The starting design is a nanobody modelled against a recombinase zinc beta ribbon domain-containing protein from Bacillales. The structures described here are generated by computation, and their effects on binding are predicted, not measured. Numbering runs sequentially along each chain and follows no antibody scheme.

Target: MNAYSRKVKCSHCNKNMKYKRESGGKYTCSTYDNLGKEHCQRTTVKEEFISSLIMRRYRKEMSDEELRNLVDCIIVEDNLLLEIHFKNNDEPILLKGNFIQF

Starting binder: QVQLVESGGRLVQTGGSLRLSCAASGDTFGIIQMGWFRQAPGKEREFVAAINDILGELYYADSVAGRFTISRDNAKNTVALQMNSLKPEDTAIYYCAALVIGQYAGLYTYWGQGTQVTVSS

Modelled complex:
Amino acid sequence: MNAYSRKVKCSHCNKNMKYKRESGGKYTCSTYDNLGKEHCQRTTVKEEFISSLIMRRYRKEMSDEELRNLVDCIIVEDNLLLEIHFKNNDEPILLKGNFIQF
Amino acid sequence: QVQLVESGGRLVQTGGSLRLSCAASGDTFGIIQMGWFRQAPGKEREFVAAINDILGELYYADSVAGRFTISRDNAKNTVALQMNSLKPEDTAIYYCAALVIGQYAGLYTYWGQGTQVTVSS
Repeated sequence: MNAYSRKVKCSHCNKNMKYKRESGGKYTCSTYDNLGKEHCQRTTVKEEFISSLIMRRYRKEMSDEELRNLVDCIIVEDNLLLEIHFKNNDEPILLKGNFIQF
Repeated sequence: QVQLVESGGRLVQTGGSLRLSCAASGDTFGIIQMGWFRQAPGKEREFVAAINDILGELYYADSVAGRFTISRDNAKNTVALQMNSLKPEDTAIYYCAALVIGQYAGLYTYWGQGTQVTVSS
């Protein structure tokens, strides 16, 4: 249920990403979704992926409310490139692609 | 810190099958991806297969697609590589690797010691 409403941004167009519940709870670049590939890249990320990274970092189960209160912003680039920034100034999660990438 | 131990490497004939296993121990809660790499004599280490532990997505190098299958065993800290239709070109030391998200800081890649697979003509 859209824990990160208004907090997930596309790094290419810098706009809030659109939440799609029917697609299993994911964020999609709103510029691409509305205007097509000539205006932005097709960037998407599952809400579950974001939540799982955070809960593994902090080693605890968290409700959507707890996750929302913890997260400041999430910036999404390409191919599993994302940054999760926290309100309490804890170190961000910086995932720069697949580290088993070769 | 995570320790990875591979097992199952041995000599097999061309066309044969082999199953490799990798057991993870230590602080395994943070594992977000596990995979297999290999290095043949005189060649650089190359990617073989990976499983994303969060999304459940599987990735394969083109050279092994359709012949190898990566899977997790029921004890979630173990990853297996089922290798079918083996060729001499598959001869290599096979390494298990894990991508781990650290508590409050860091992303780390851990490697096992490797297990030798030899495919004879």

The binder covers a basic patch and a broad nonpolar surface. Its D27 in CDR1 and D53 in CDR2 form salt bridges with target R59 and R56, respectively, and its F29 lies against both arginines. Binder I32, I54 and L55 gather around the target helix bearing F49 and L53. In CDR3, binder I101, L107 and L99 meet target I93, L95 and F99.

The first mutant carries Y104R in CDR3, where the tyrosine only grazes target R57 and E91. Carrying this replacement, the binder is predicted to bind better than the start. R104 makes a backbone hydrogen bond with target R57, while binder I101 gains packing against R57 and a backbone hydrogen bond with target R59. The benefit probably comes from a better seated loop. This mutant becomes the running best.

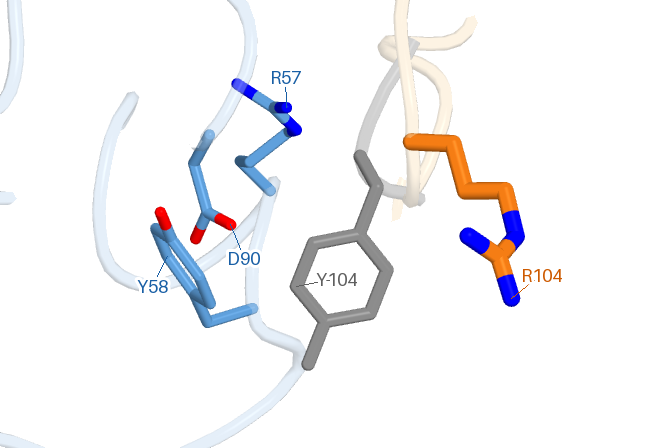
Y104R near target R57, Y58 and D90, with the old side chain gray, the new one orange and target residues blue. In every panel, a dashed line is a polar contact in that particular model; only those that persist from model to model count as bonds in the text.

D27G and G30R alter CDR1, where the aspartate pairs with target R59 and the glycine brushes target R56 and R59. For this variant, the predicted strength of binding shrinks sharply. No reliable pose emerges. An added arginine may be repelled by the basic patch, though the two replacements cannot be judged separately.

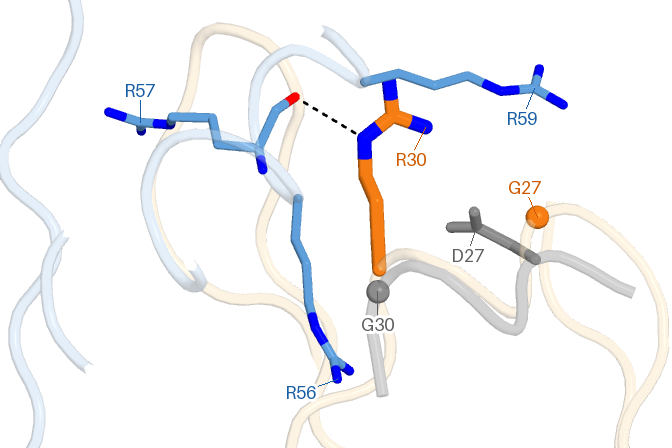
G30R and D27G beside target R56, R57 and R59.

L55P replaces a CDR2 leucine that rests on target F49. Under this replacement, modelled binding is worse. The proline just reaches target K46, binder I54 trades target L53 and R56 for E48, and binder I31 loses its backbone hydrogen bond to R56. Proline's constrained backbone probably distorts the loop, spreading the cost to other positions.

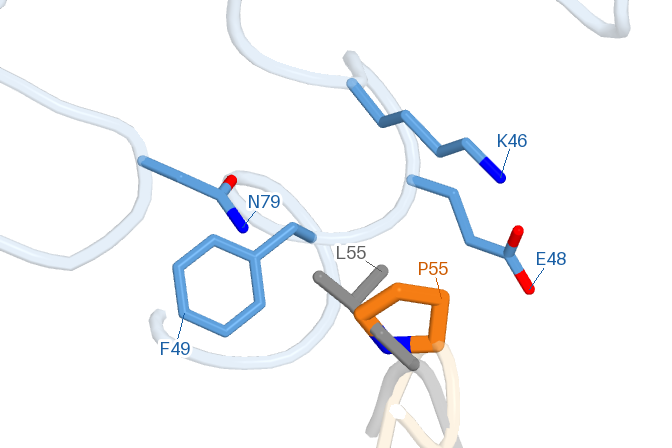
L55P with target K46, E48, F49 and N79.

G30I and I54F enlarge the glycine near the target arginines and the isoleucine seated among target F49, S52, L53 and R56. In the prediction, the pair appears to impair binding severely. The binder cannot be placed with confidence, so crowding at either site is only a plausible explanation.

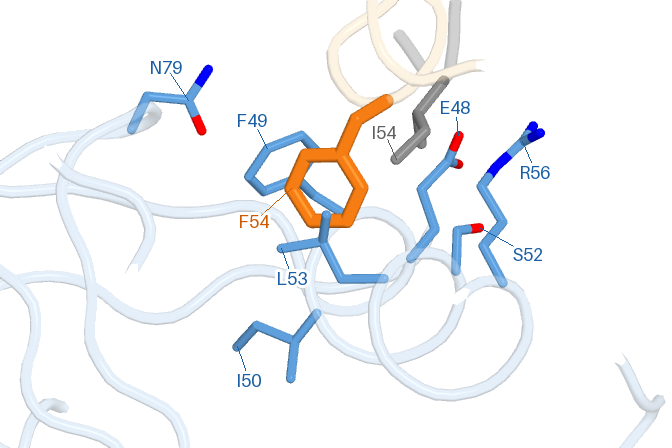
I54F, laid onto the earlier design's pose, among target F49, S52, L53 and R56.

L99K puts lysine in place of the CDR3 leucine that lies against target F99. Predicted binding after this replacement is far worse than that of the running best. The lysine only skims target N98 and F99, and the pose shifts, separating binder F29 from target R56 and binder I32 from target L53. A charge is probably hard to accommodate on this nonpolar surface.

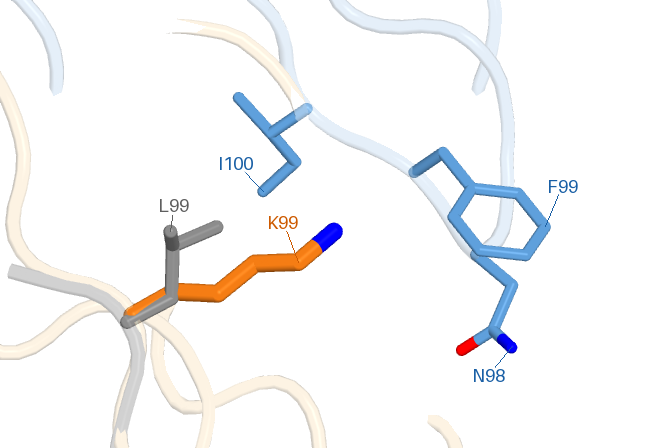
L99K near target N98, F99 and I100, with the old binder laid onto the new pose.

D27E lengthens the acidic side chain paired with target R59. For binding to the target, it is predicted to be about neutral, and it is not retained. The glutamate finds no lasting partner. Binder I32 and L55 gain contact with target R56 and K46, respectively, while binder L99 leaves target F99. The salt bridge seems dispensable, as ion pairs exposed to water often are.

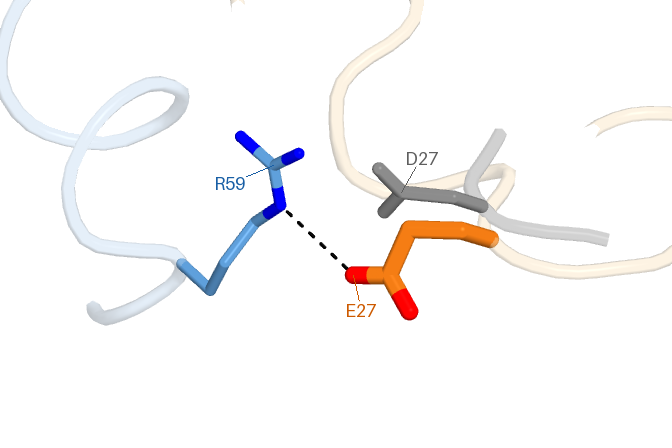
D27E beside target R59.

N52H changes a CDR2 residue in slight contact with target F49 and L80, and A105E changes a CDR3 alanine set against target E91. Carrying both, the binder is essentially unchanged in predicted binding, and neither is kept. The histidine packs against F49 and L80, while the glutamate brings its negative charge close to E91. Better packing and repulsion may cancel.

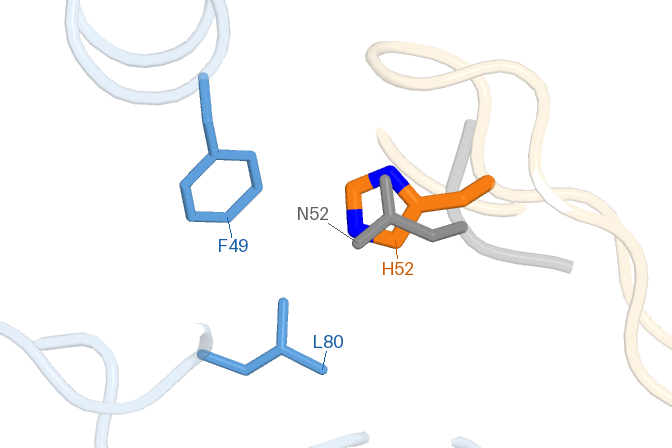
N52H with target F49 and L80.

I32S puts a small polar residue where CDR1 meets target L53. For this variant, the computed strength of binding falls steeply, and the pose is uncertain. Serine probably cannot supply the nonpolar surface that covers the target leucine, which suggests that this contact helps anchor the binder.

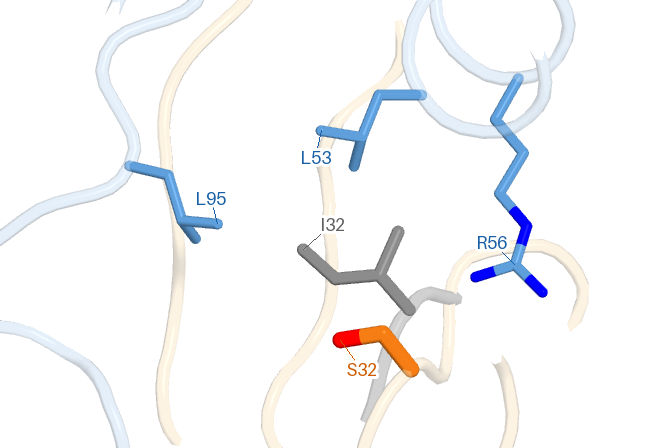
I32S near target L53, R56 and L95.

L55F and L99I change the leucines touching target F49 and F99, respectively. Under these replacements, predicted binding is far worse, with no dependable pose. Both new residues are hydrophobic, so shape probably matters at one or both sites.

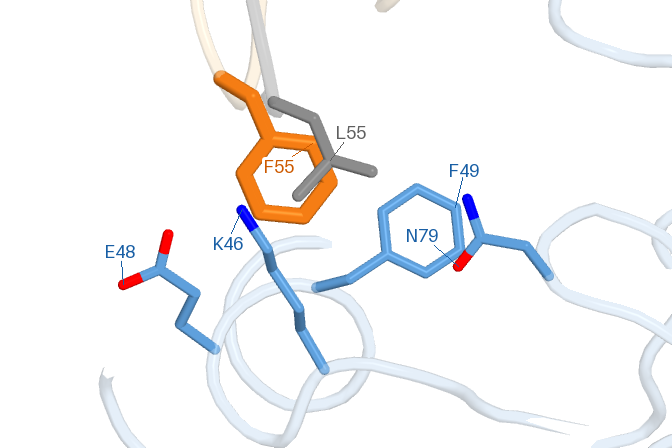
L55F with target K46, E48, F49 and N79.

L99V shortens the side chain facing target F99. In the model, it appears to impair binding greatly. The valine contacts target I100 instead, and binder I101 loses its backbone hydrogen bond to target R59. Valine, like isoleucine, branches next to the backbone, and the site seems to need leucine's reach and shape as well as its nonpolar character.

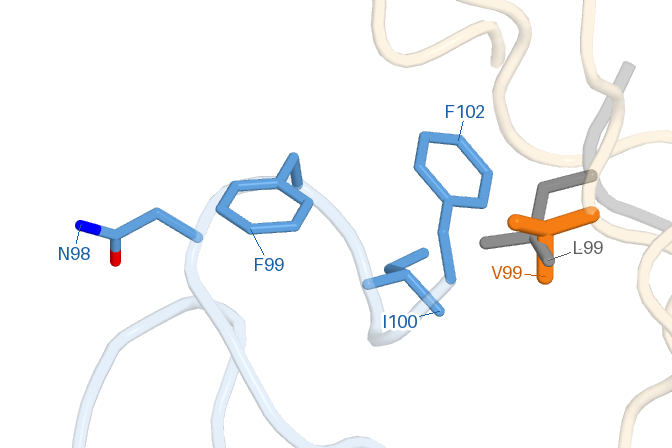
L99V among target N98, F99, I100 and F102.

G30Q replaces the glycine at the edge of target R56 and R59, and A97M replaces an alanine at the base of CDR3 that touches target F99. Computed binding afterward is far worse than that of the running best. The glutamine only brushes the arginines, and the methionine holds no steady contact. Binder L55 gains target K46, but binder Q33 and L99 lose F99, and binder I101 loses R56. Added bulk at either position may unsettle the neighboring loops.

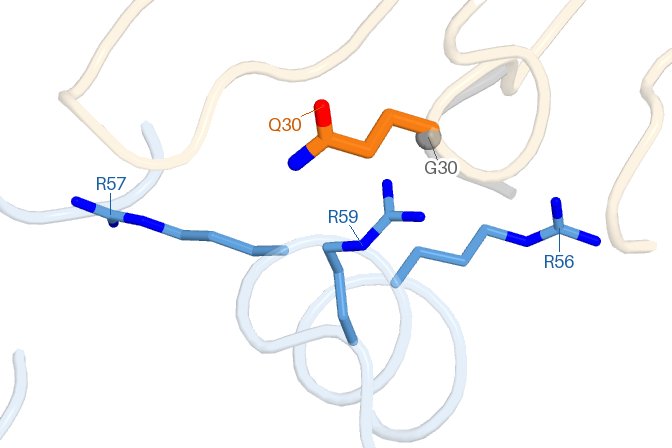
G30Q beside target R56, R57 and R59.

D27E returns with A105D, altering the residues that meet target R59 and E91. For binding, the combination is predicted to be strongly detrimental. Neither new acid keeps a partner, binder G102 and R104 lose their backbone hydrogen bonds to target R57, and binder I32 parts from target L53. Since D27E alone is neutral, suspicion falls on A105D, whose charge near E91 may displace CDR3. The glutamate tried there earlier, alongside N52H, is longer and may have more freedom to adjust.

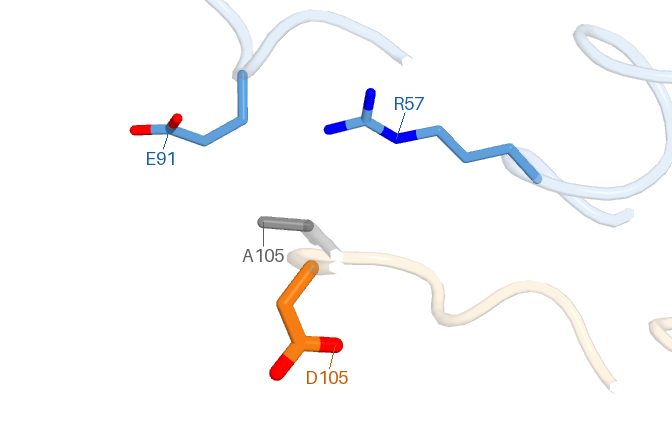
A105D with target R57 and E91.

D27Y and T109Y place tyrosines at the salt bridge to target R59 and at a CDR3 position that lightly touches target F99. Carrying them, the binder is heavily impaired in predicted binding relative to the running best. Without a trustworthy pose, the contacts cannot explain the loss or assign it to either ring.

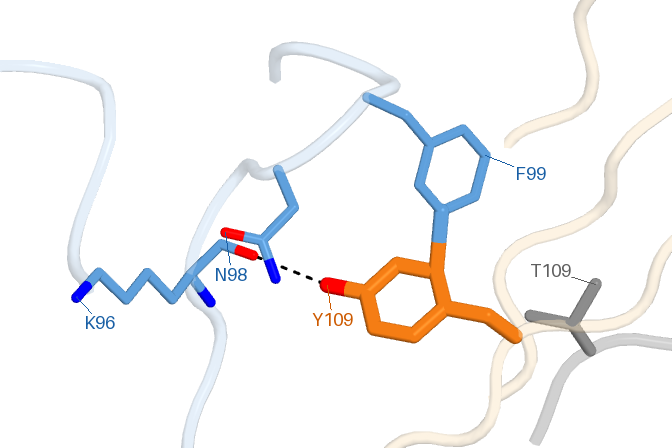
T109Y near target K96, N98 and F99.

D53I removes the acid paired with target R56, while Q103P replaces a CDR3 glutamine that lies against target R59 and makes a backbone hydrogen bond with target R57. For this variant, the expected strength of binding shrinks. The isoleucine scarcely reaches R56. The proline keeps the bond to R57, but binder G102 and R104 lose theirs. Either the missing ion pair or the altered loop could be responsible.

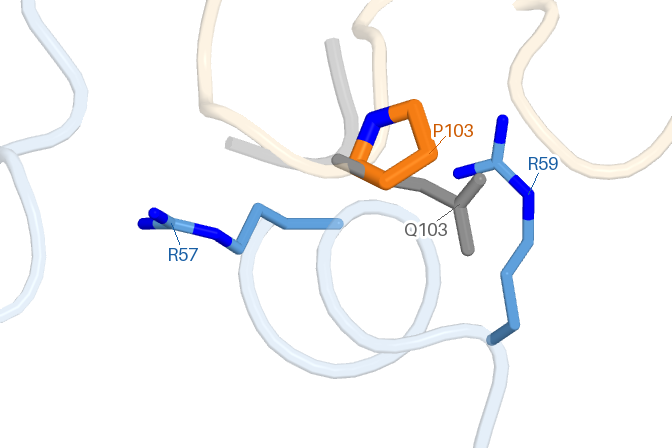
Q103P beside target R57 and R59.

Q33F changes a CDR1 glutamine resting on target F99, and A105G trims the alanine next to target E91. Under these replacements, predicted binding is better. The phenylalanine contacts target F49, L80, F99 and I100, while the glycine grazes target R57, P92 and I93. Binder L55 gains target K46, although binder F29 and G102 lose backbone hydrogen bonds to target R56 and R57. Burial of the ring is a plausible source of the gain, but the glycine may also contribute. Both join Y104R in the running best.

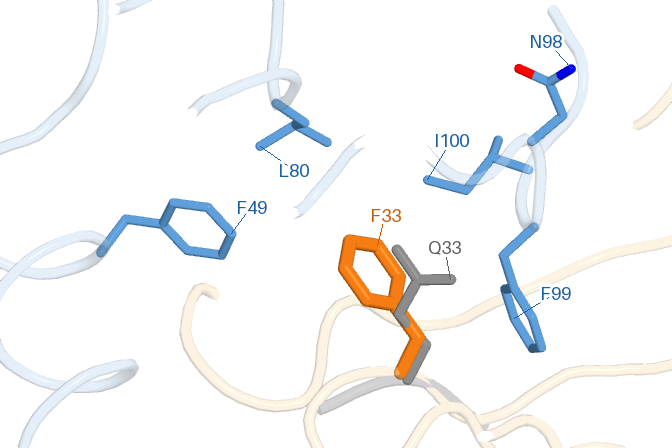
Q33F among target F49, L80, F99 and I100.

Q103P now comes alone, at the glutamine touching target R57 and R59. In the prediction, it appears to have little effect on binding, and it is not kept. The backbone hydrogen bond to R57 survives, while packing against R59 goes. This points to D53I as the likelier cause of the earlier loss, although the surrounding design has since changed.

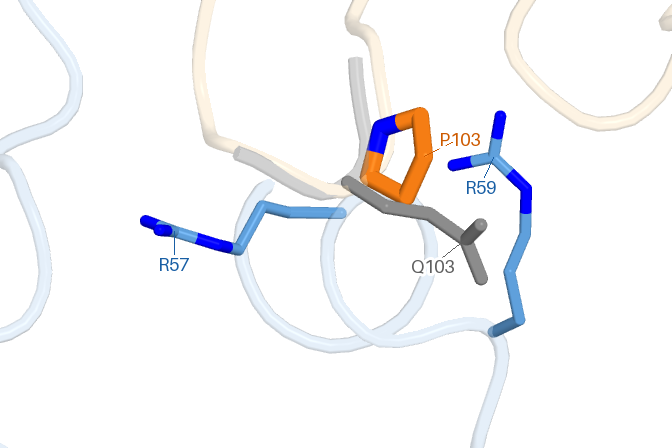
Q103P as a single replacement, with target R57 and R59.

F33V reduces the binder ring that spans target F49, L80, F99 and I100. Modelled binding after this replacement is worse than that of the running best. The valine touches target F99 and F102. Binder A97 and L99 gain contact with F102, while binder F37, A97 and T109 lose F99. Valine is probably too short to bridge the patch, which supports a role for the large ring.

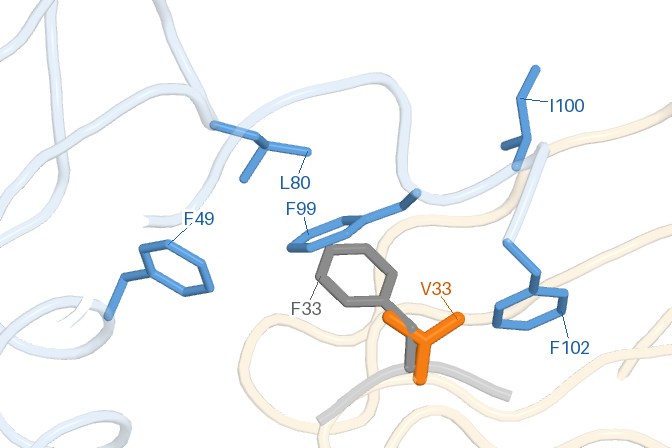
F33V with target F49, L80, F99, I100 and F102.

D27S replaces the partner of target R59, and Y59N replaces a CDR2 tyrosine lying across target L80, I100 and F102. For binding, the pair is computed to be detrimental. Neither new residue stays in contact, and binder T109 loses target F99. Because the salt bridge is lost without penalty in D27E, the missing aromatic surface is the likelier cause.

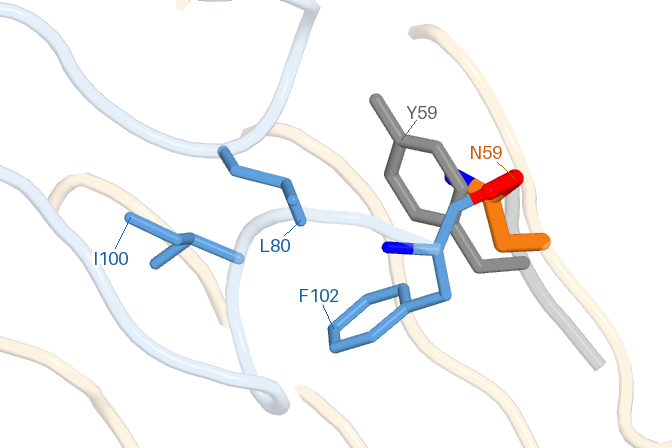
Y59N near target L80, I100 and F102.

I32V shortens the CDR1 residue against target L53, and L107W enlarges the CDR3 residue against target L95. Carrying both, the binder is improved in predicted binding over the running best. The valine holds L53 and adds target F49. The tryptophan covers L95 and target F99 and forms a hydrogen bond to the backbone of target L94, while binder I101 loses its backbone bond to target R59. An indole offers both a broad face and a hydrogen bond donor, which may suit this strand, but neither replacement is tested alone. Both are kept.

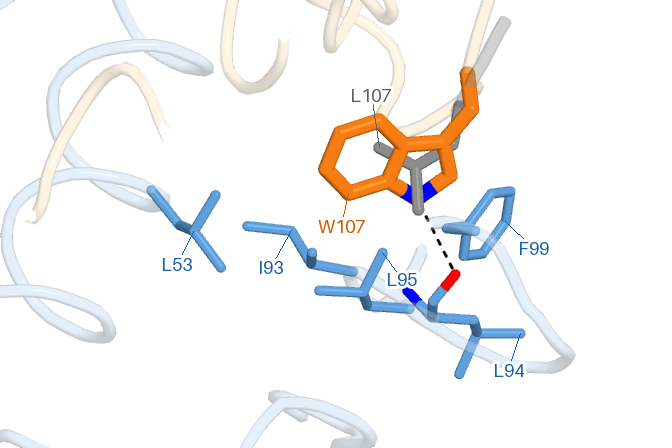
L107W among target L53, I93, L94, L95 and F99.

The best design overall combines I32V, Q33F, Y104R, A105G and L107W. It is predicted to bind far better than the start, and its interface is modelled with confidence.

Final binder: QVQLVESGGRLVQTGGSLRLSCAASGDTFGIVFMGWFRQAPGKEREFVAAINDILGELYYADSVAGRFTISRDNAKNTVALQMNSLKPEDTAIYYCAALVIGQRGGWYTYWGQGTQVTVSS

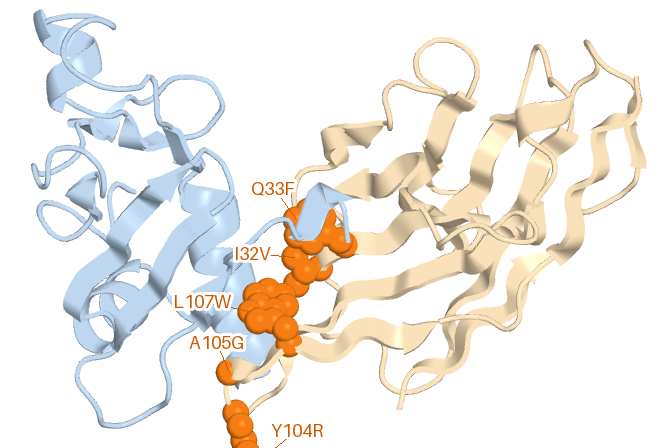
The whole final complex, with the target pale blue, the binder pale orange and side chains that differ from the start as orange spheres.

The predictions favor a binder that covers the target's nonpolar surface with closely fitted side chains. Aromatic residues at binder positions 33 and 59 suit the patch around target L80 and I100, and tryptophan at binder position 107 suits target L94, L95 and F99. Binder position 99 prefers leucine, position 32 accepts isoleucine or valine, and binder I54 and L55 are best left against the helix bearing target F49. At the basic patch, the predictions favor aspartate at binder position 53, facing target R56, and arginine at binder position 104, in a loop that makes backbone hydrogen bonds with target R57. The salt bridge from binder D27 seems to matter less.

The binder changes to avoid are a charge or an early branch at 99, a small polar residue at 32, proline at 55 and a short side chain at 33. Paired replacements argue more tentatively against added bulk at 30, 54, 97 and 109, and for a small, uncharged residue at 105, near target E91.